Designing a minibinder against nitrogen regulation protein C

A surface that mixes oily and charged groups poses a double problem. A binder has to shield nonpolar side chains from water while leaving the neighbouring charges and backbone groups with suitable partners. Our example is a largely helical site on nitrogen regulation protein C from Alcaligenaceae, possibly represented by just one domain. All structures and binding effects here are computed, and none has been measured.

Target: MKTNSFNKKQATEKHVKANKADEENKLTNKNRPFTMDLMTNREREIFLLIKKGLTSKECAIALDLSVRTVEVHRTNLIQKYNVKNIVELVFRINQEERIKNKHP

Starting minibinder: GIEEWEIFEKRAEEFLEEVLKGLSKDDAESLRKFFKRIMRIYREEFEKNEGFSTEEDMEEAFESLKKGLKEEAQ

In the starting model, the binder's second helix lays F34, I38, I41 and Y42 over a nonpolar patch formed by target I50, V87 and F91. Charged side chains on its second and third helices reach the polar rim. Each step makes substitutions in the binder and is compared with the baseline, the best design so far.

The F34Y/E60R change is predicted to hurt binding greatly. In the baseline, binder F34 rests on target F91, and binder E60 forms a salt bridge with target K84. The variant has no reliable pose, but arginine would face a like charge, and tyrosine would bring a hydroxyl to a nonpolar contact. Either could be responsible.

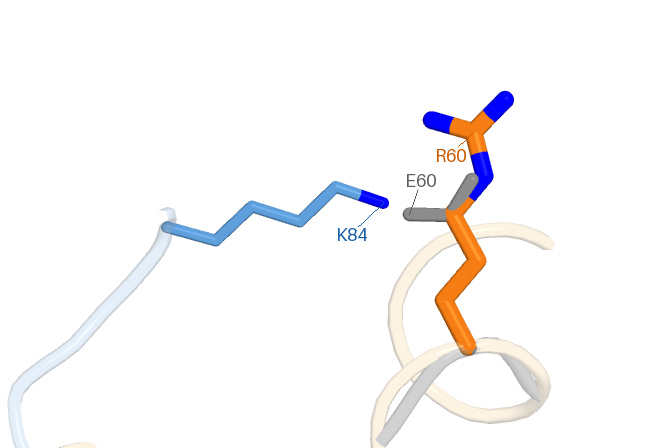
E60R near target K84, overlaid on the earlier pose, with the old side chain gray, the new one orange and target residues blue, as in all close-ups. These views use one predicted model apiece and draw its polar contacts as dashes; only those that persist from model to model count as bonds in the text.

Predicted binding after R37M/R40K is weaker. Binder R37 and R40 donate hydrogen bonds to the backbone of target K51 and G53, respectively, and R40 also pairs with target E58. The variant's placement is uncertain. Lysine keeps the charge but may not bridge both partners as arginine's broad guanidinium group does.

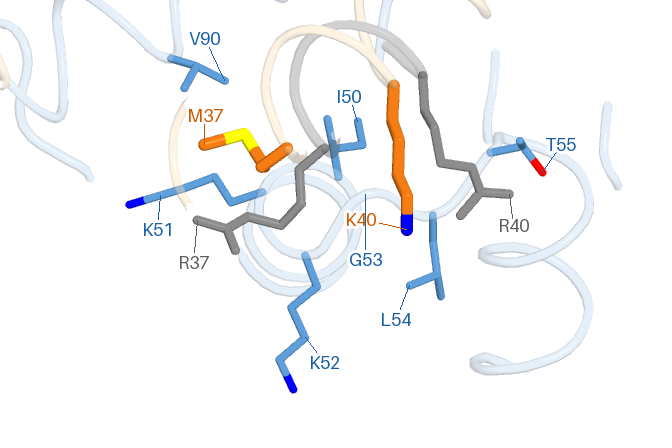
R37M/R40K beside target K51, K52 and G53.

The R40Y/E71I form of the binder is expected to grip the target far less tightly. No dependable pose emerges. The substitutions remove the charges that pair binder R40 with target E58 and binder E71 with target R98, and isoleucine cannot keep the hydrogen bond to target Q95.

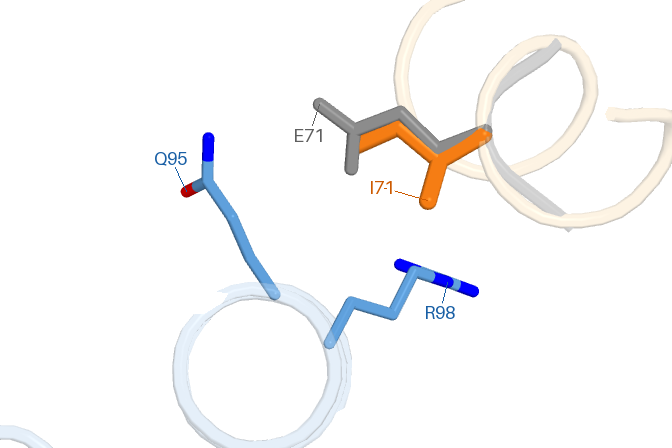
E71I near target Q95 and R98, overlaid on the earlier pose.

Introduced into this binder, I41T/E44D is a predicted setback. Binder I41 sits against target I50 and V87, while binder E44 hydrogen-bonds to target S56 and pairs with target R74. Without a trustworthy pose, we can only suggest that threonine is too polar for the patch or aspartate too short for its partners.

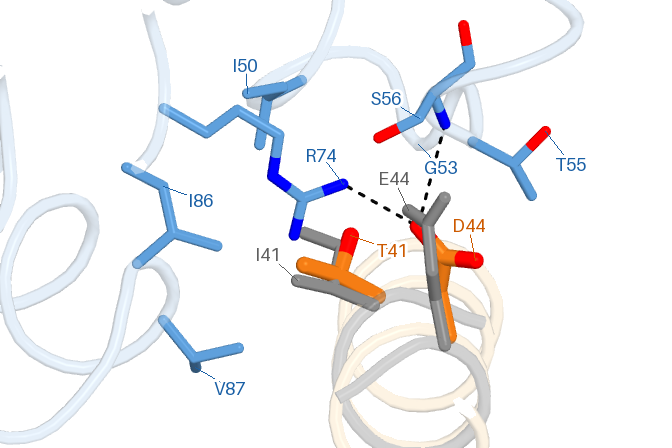
I41T/E44D among target I50, S56, R74 and V87.

R40N/E72H may render the binder much less potent, according to the prediction, and leaves its placement unresolved. Asparagine lacks the reach and charge that link binder R40 to target E58. Histidine gives up the salt bridge from binder E72 to target R98. This step cannot separate their effects.

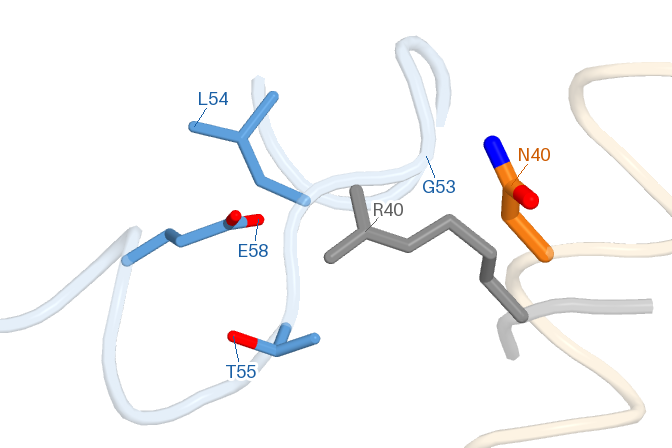
R40N beside target G53 and E58.

I41F/E71S is computed to be probably much looser than the baseline, with no convincing pose. A rigid ring may crowd the space that binder I41 fills beside target I50 and V87, and serine loses the charge binder E71 offers target R98.

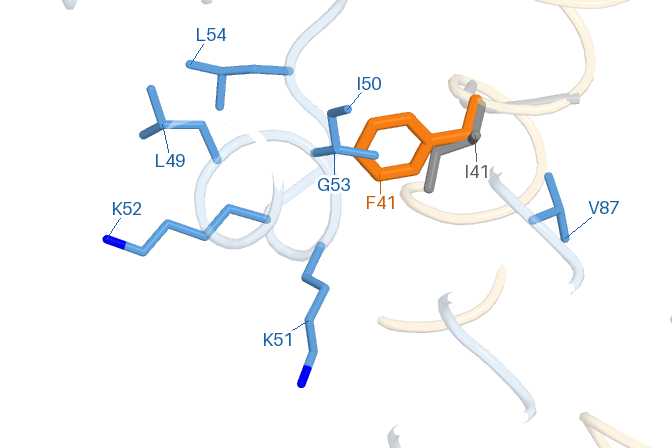
I41F near target I50 and V87, overlaid on the earlier pose.

The R37I/Y42F/E72H change is predicted to help binding greatly, and it becomes the baseline. Binder I37 gives up arginine's backbone hydrogen bond but still lies along target K51 and K52, whose long hydrocarbon stems can suit a nonpolar neighbour. Binder F42 touches target F6 and F91 as well as V87, the tyrosine's only partner. Binder H72 trades its salt bridge for hydrogen bonds to target N94 and R98. Nearby, binder F34 now reaches target N94 and binder I41 reaches target V90. Closer nonpolar packing is a plausible explanation, though no substitution earns the credit alone.

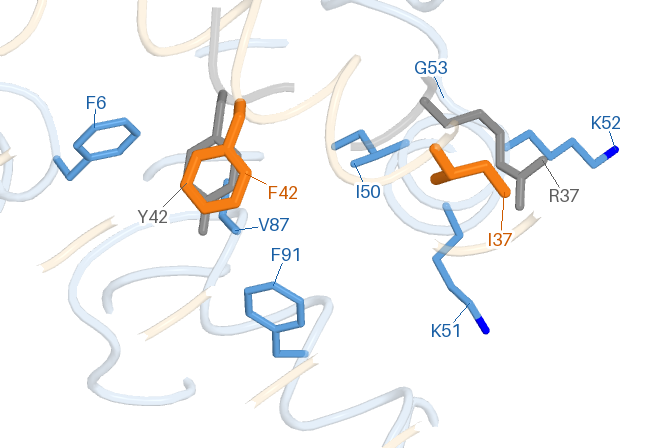
R37I/Y42F among target F6, K51, K52, V87 and F91.

Modelled binding after I37R/F42Y/G51I is weaker. Binder R37 regains its hydrogen bond to target K51, but binder Y42 loses target F6 and F91. The added contacts with target N94 and V90 also disappear. This near reversal supports the value of the nonpolar pair, although binder I51, a loop residue that grazes target N85, complicates the comparison.

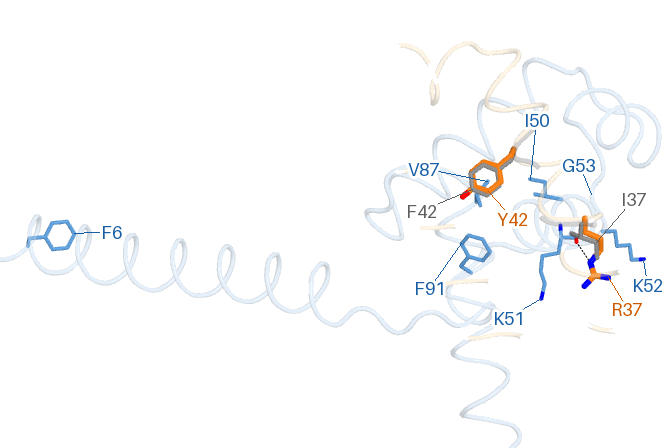
I37R/F42Y among target F6, K51, V87 and F91.

The F34L/L65T form is predicted to hold the target far less tightly, and it cannot be placed reliably. Binder F34 lies against target F91 and N94, where leucine would offer less surface. Binder L65 only brushes target F91, but threonine there could unsettle the third helix.

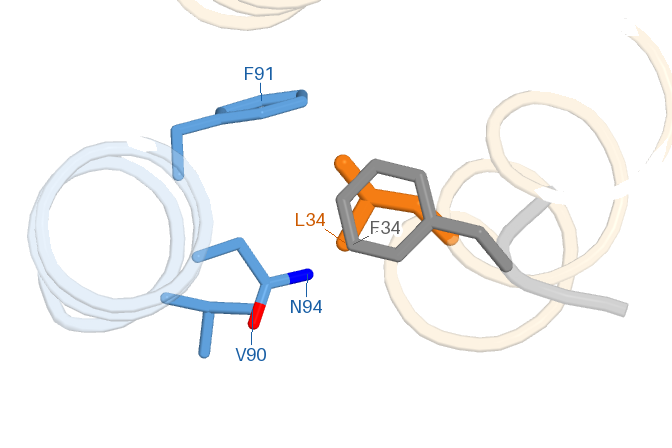
F34L beside target V90, F91 and N94.

In the model, E44T/N49S is a setback for binding. Binder T44 still touches target T55 but loses the hydrogen bonds to target S56 and the salt bridge to target R74. Escaping the like charge of target E71 apparently does not compensate. Binder S49 also drops asparagine's hydrogen bond to the backbone of target S5.

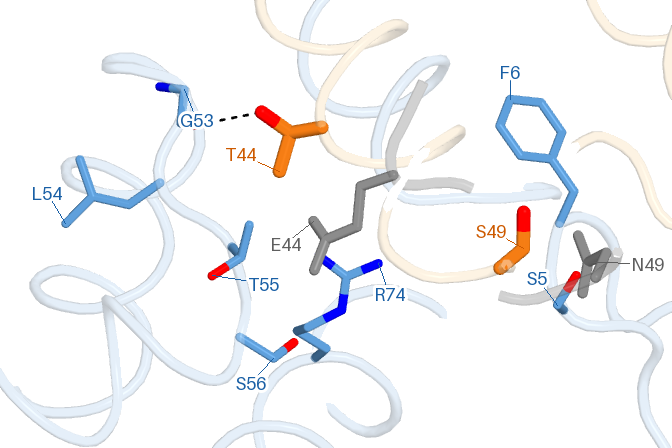
E44T/N49S near target S5, T55, S56 and R74.

E60Y/E71Q is expected to leave the binder much less potent. Binder Y60 leans on target K84 but cannot form glutamate's salt bridge. Binder Q71 keeps the contact with target Q95, while binder H72 loses a hydrogen bond to target R98. Removing acids from this basic rim probably costs electrostatic attraction.

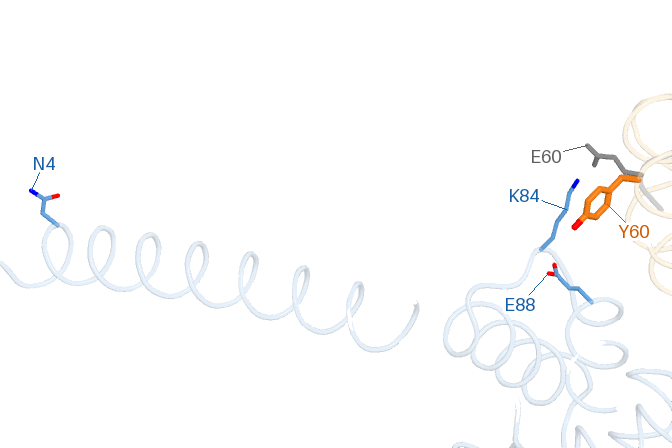
E60Y beside target K84 and E88.

R40N/Q74L is probably far looser than the baseline, by prediction, and yields no reliable pose. Binder Q74 hydrogen-bonds to target K102 through its own backbone, which leucine could in principle still do. Suspicion therefore falls on losing the links from binder R40 to target G53 and E58.

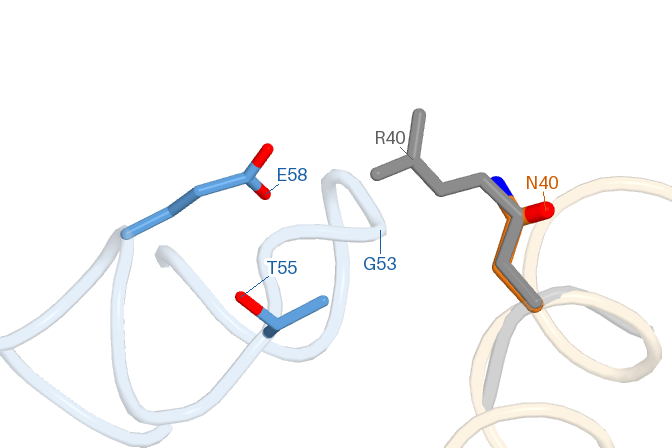
R40N near target G53, T55 and E58.

The E45W/G68Y change hurts predicted binding severely. Binder E45 touches target F6 and pairs with target R74, while binder G68 lies just within reach of target F91. The variant's pose is uncertain, but the lost charge or crowding by either large ring could explain the result.

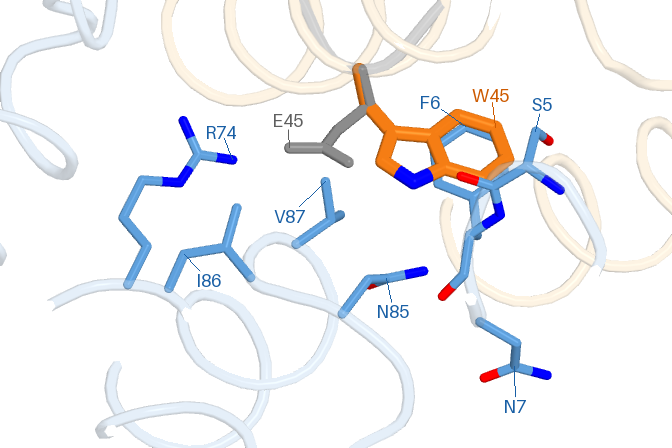
E45W near target F6 and R74, overlaid on the earlier pose.

Binding after E45G/S53A is computed to be much weaker. Binder G45 keeps neither of glutamate's contacts, and binder A53 loses serine's faint touch on target T3 and S5. Binder F42 also slips off target F91, and binder H72 loses a hydrogen bond to target R98. Since both bulky and tiny replacements of E45 accompany large losses, its salt bridge probably matters, though glycine may also loosen the helix.

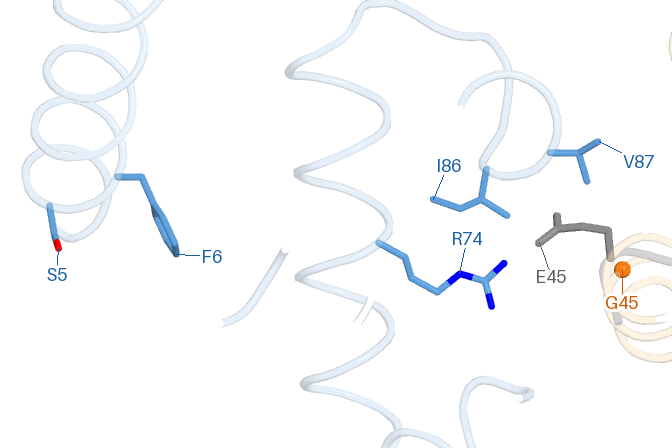
E45G near target F6 and R74.

The E50R/S64L form is expected to grip the target more tightly, and it is carried forward. Binder S64 hardly reaches target F91, whereas leucine nestles against target V87, E88 and F91, extending the nonpolar contact onto the binder's third helix. That is the likelier source of the gain, since binder position 50 makes no lasting target contact in either form.

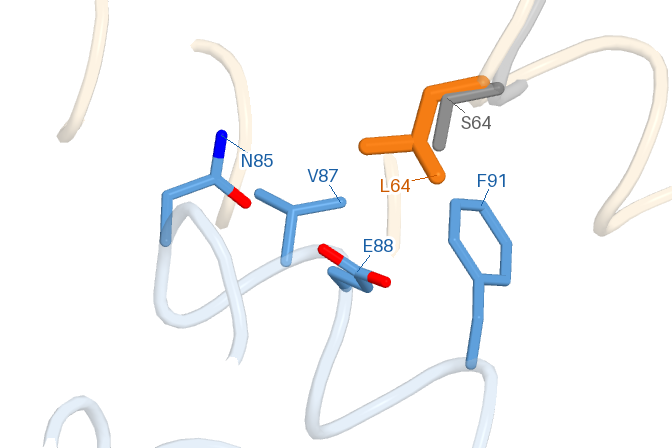
S64L beside target V87, E88 and F91.

Introduced into this binder, I41L/F62V is a predicted improvement and becomes the baseline. Binder L41 keeps target I50 and V90 but exchanges V87 for G53. Binder position 62 stays away from the target. Leucine's shape may fit better, or valine may alter the binder's own packing; the contacts do not settle it.

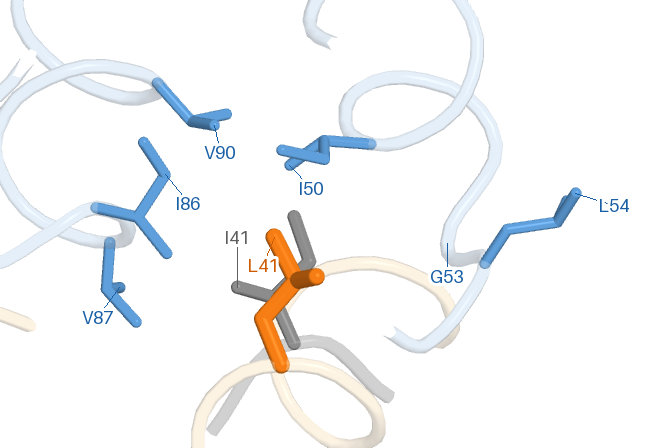
I41L among target I50, G53, V87 and V90.

I38H/E44I/E45A may render the binder far less potent, the calculation suggests, and no dependable pose is found. Histidine puts a polar ring where binder I38 meets target F91. The other substitutions remove both acids that engage target R74, along with the side chain that hydrogen-bonds to target S56.

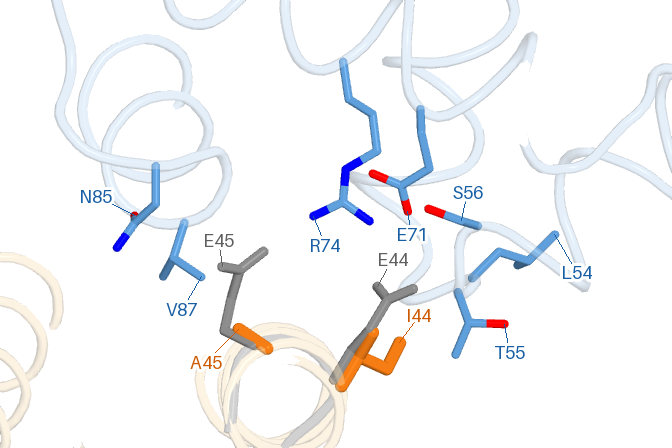
E44I/E45A near target S56 and R74, overlaid on the earlier pose.

I37V/L41Y is modelled as probably much looser than the baseline, and its placement is unclear. Valine shortens the side chain lying along target K51 and K52. Tyrosine, like phenylalanine earlier, may be too bulky for the space beside target I50.

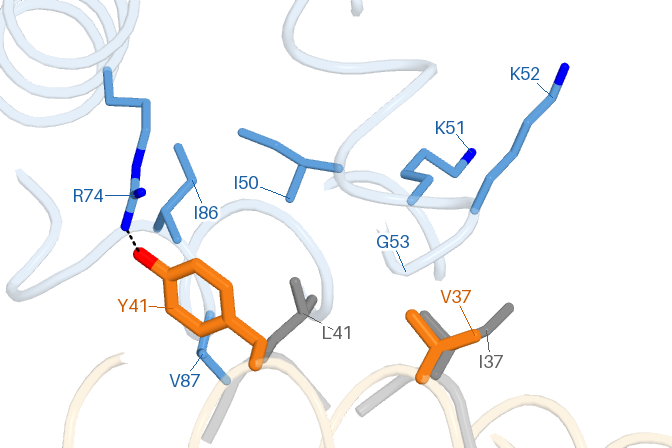
I37V/L41Y near target I50, K51, K52 and G53.

The best design overall carries R37I/I41L/Y42F/E50R/F62V/S64L/E72H. It has a confidently modelled interface and is predicted to bind far better than the start.

Final minibinder: GIEEWEIFEKRAEEFLEEVLKGLSKDDAESLRKFFKIIMRLFREEFEKNRGFSTEEDMEEAVELLKKGLKEHAQ

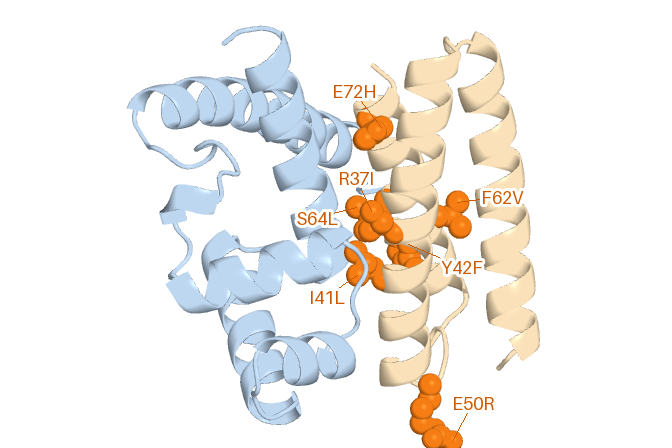
The final complex, with the target pale blue, the binder pale orange and side chains that differ from the start shown as orange spheres.

The predictions favor a well-fitted nonpolar centre over target I50, V87, V90 and F91. On the binder, this means phenylalanine at 34 and 42, isoleucine at 38, and leucine at 41 and 64, with isoleucine at 37 along target K51 and K52.

Around that centre, they favor specific polar partners: binder R40 for target G53 and E58, binder E44 for target S56 and R74, binder E45 for target R74, and binder E60 for target K84. The best design also keeps binder K48 paired with target E71, binder E71 against target Q95, and binder H72 beside target N94 and R98.

The changes to avoid appear to be aromatic rings at binder position 41, polar groups in the nonpolar centre, and shortening or neutralizing the side chains at 40, 44, 45 and 60. Because every step combines substitutions, these preferences remain inferences about individual positions.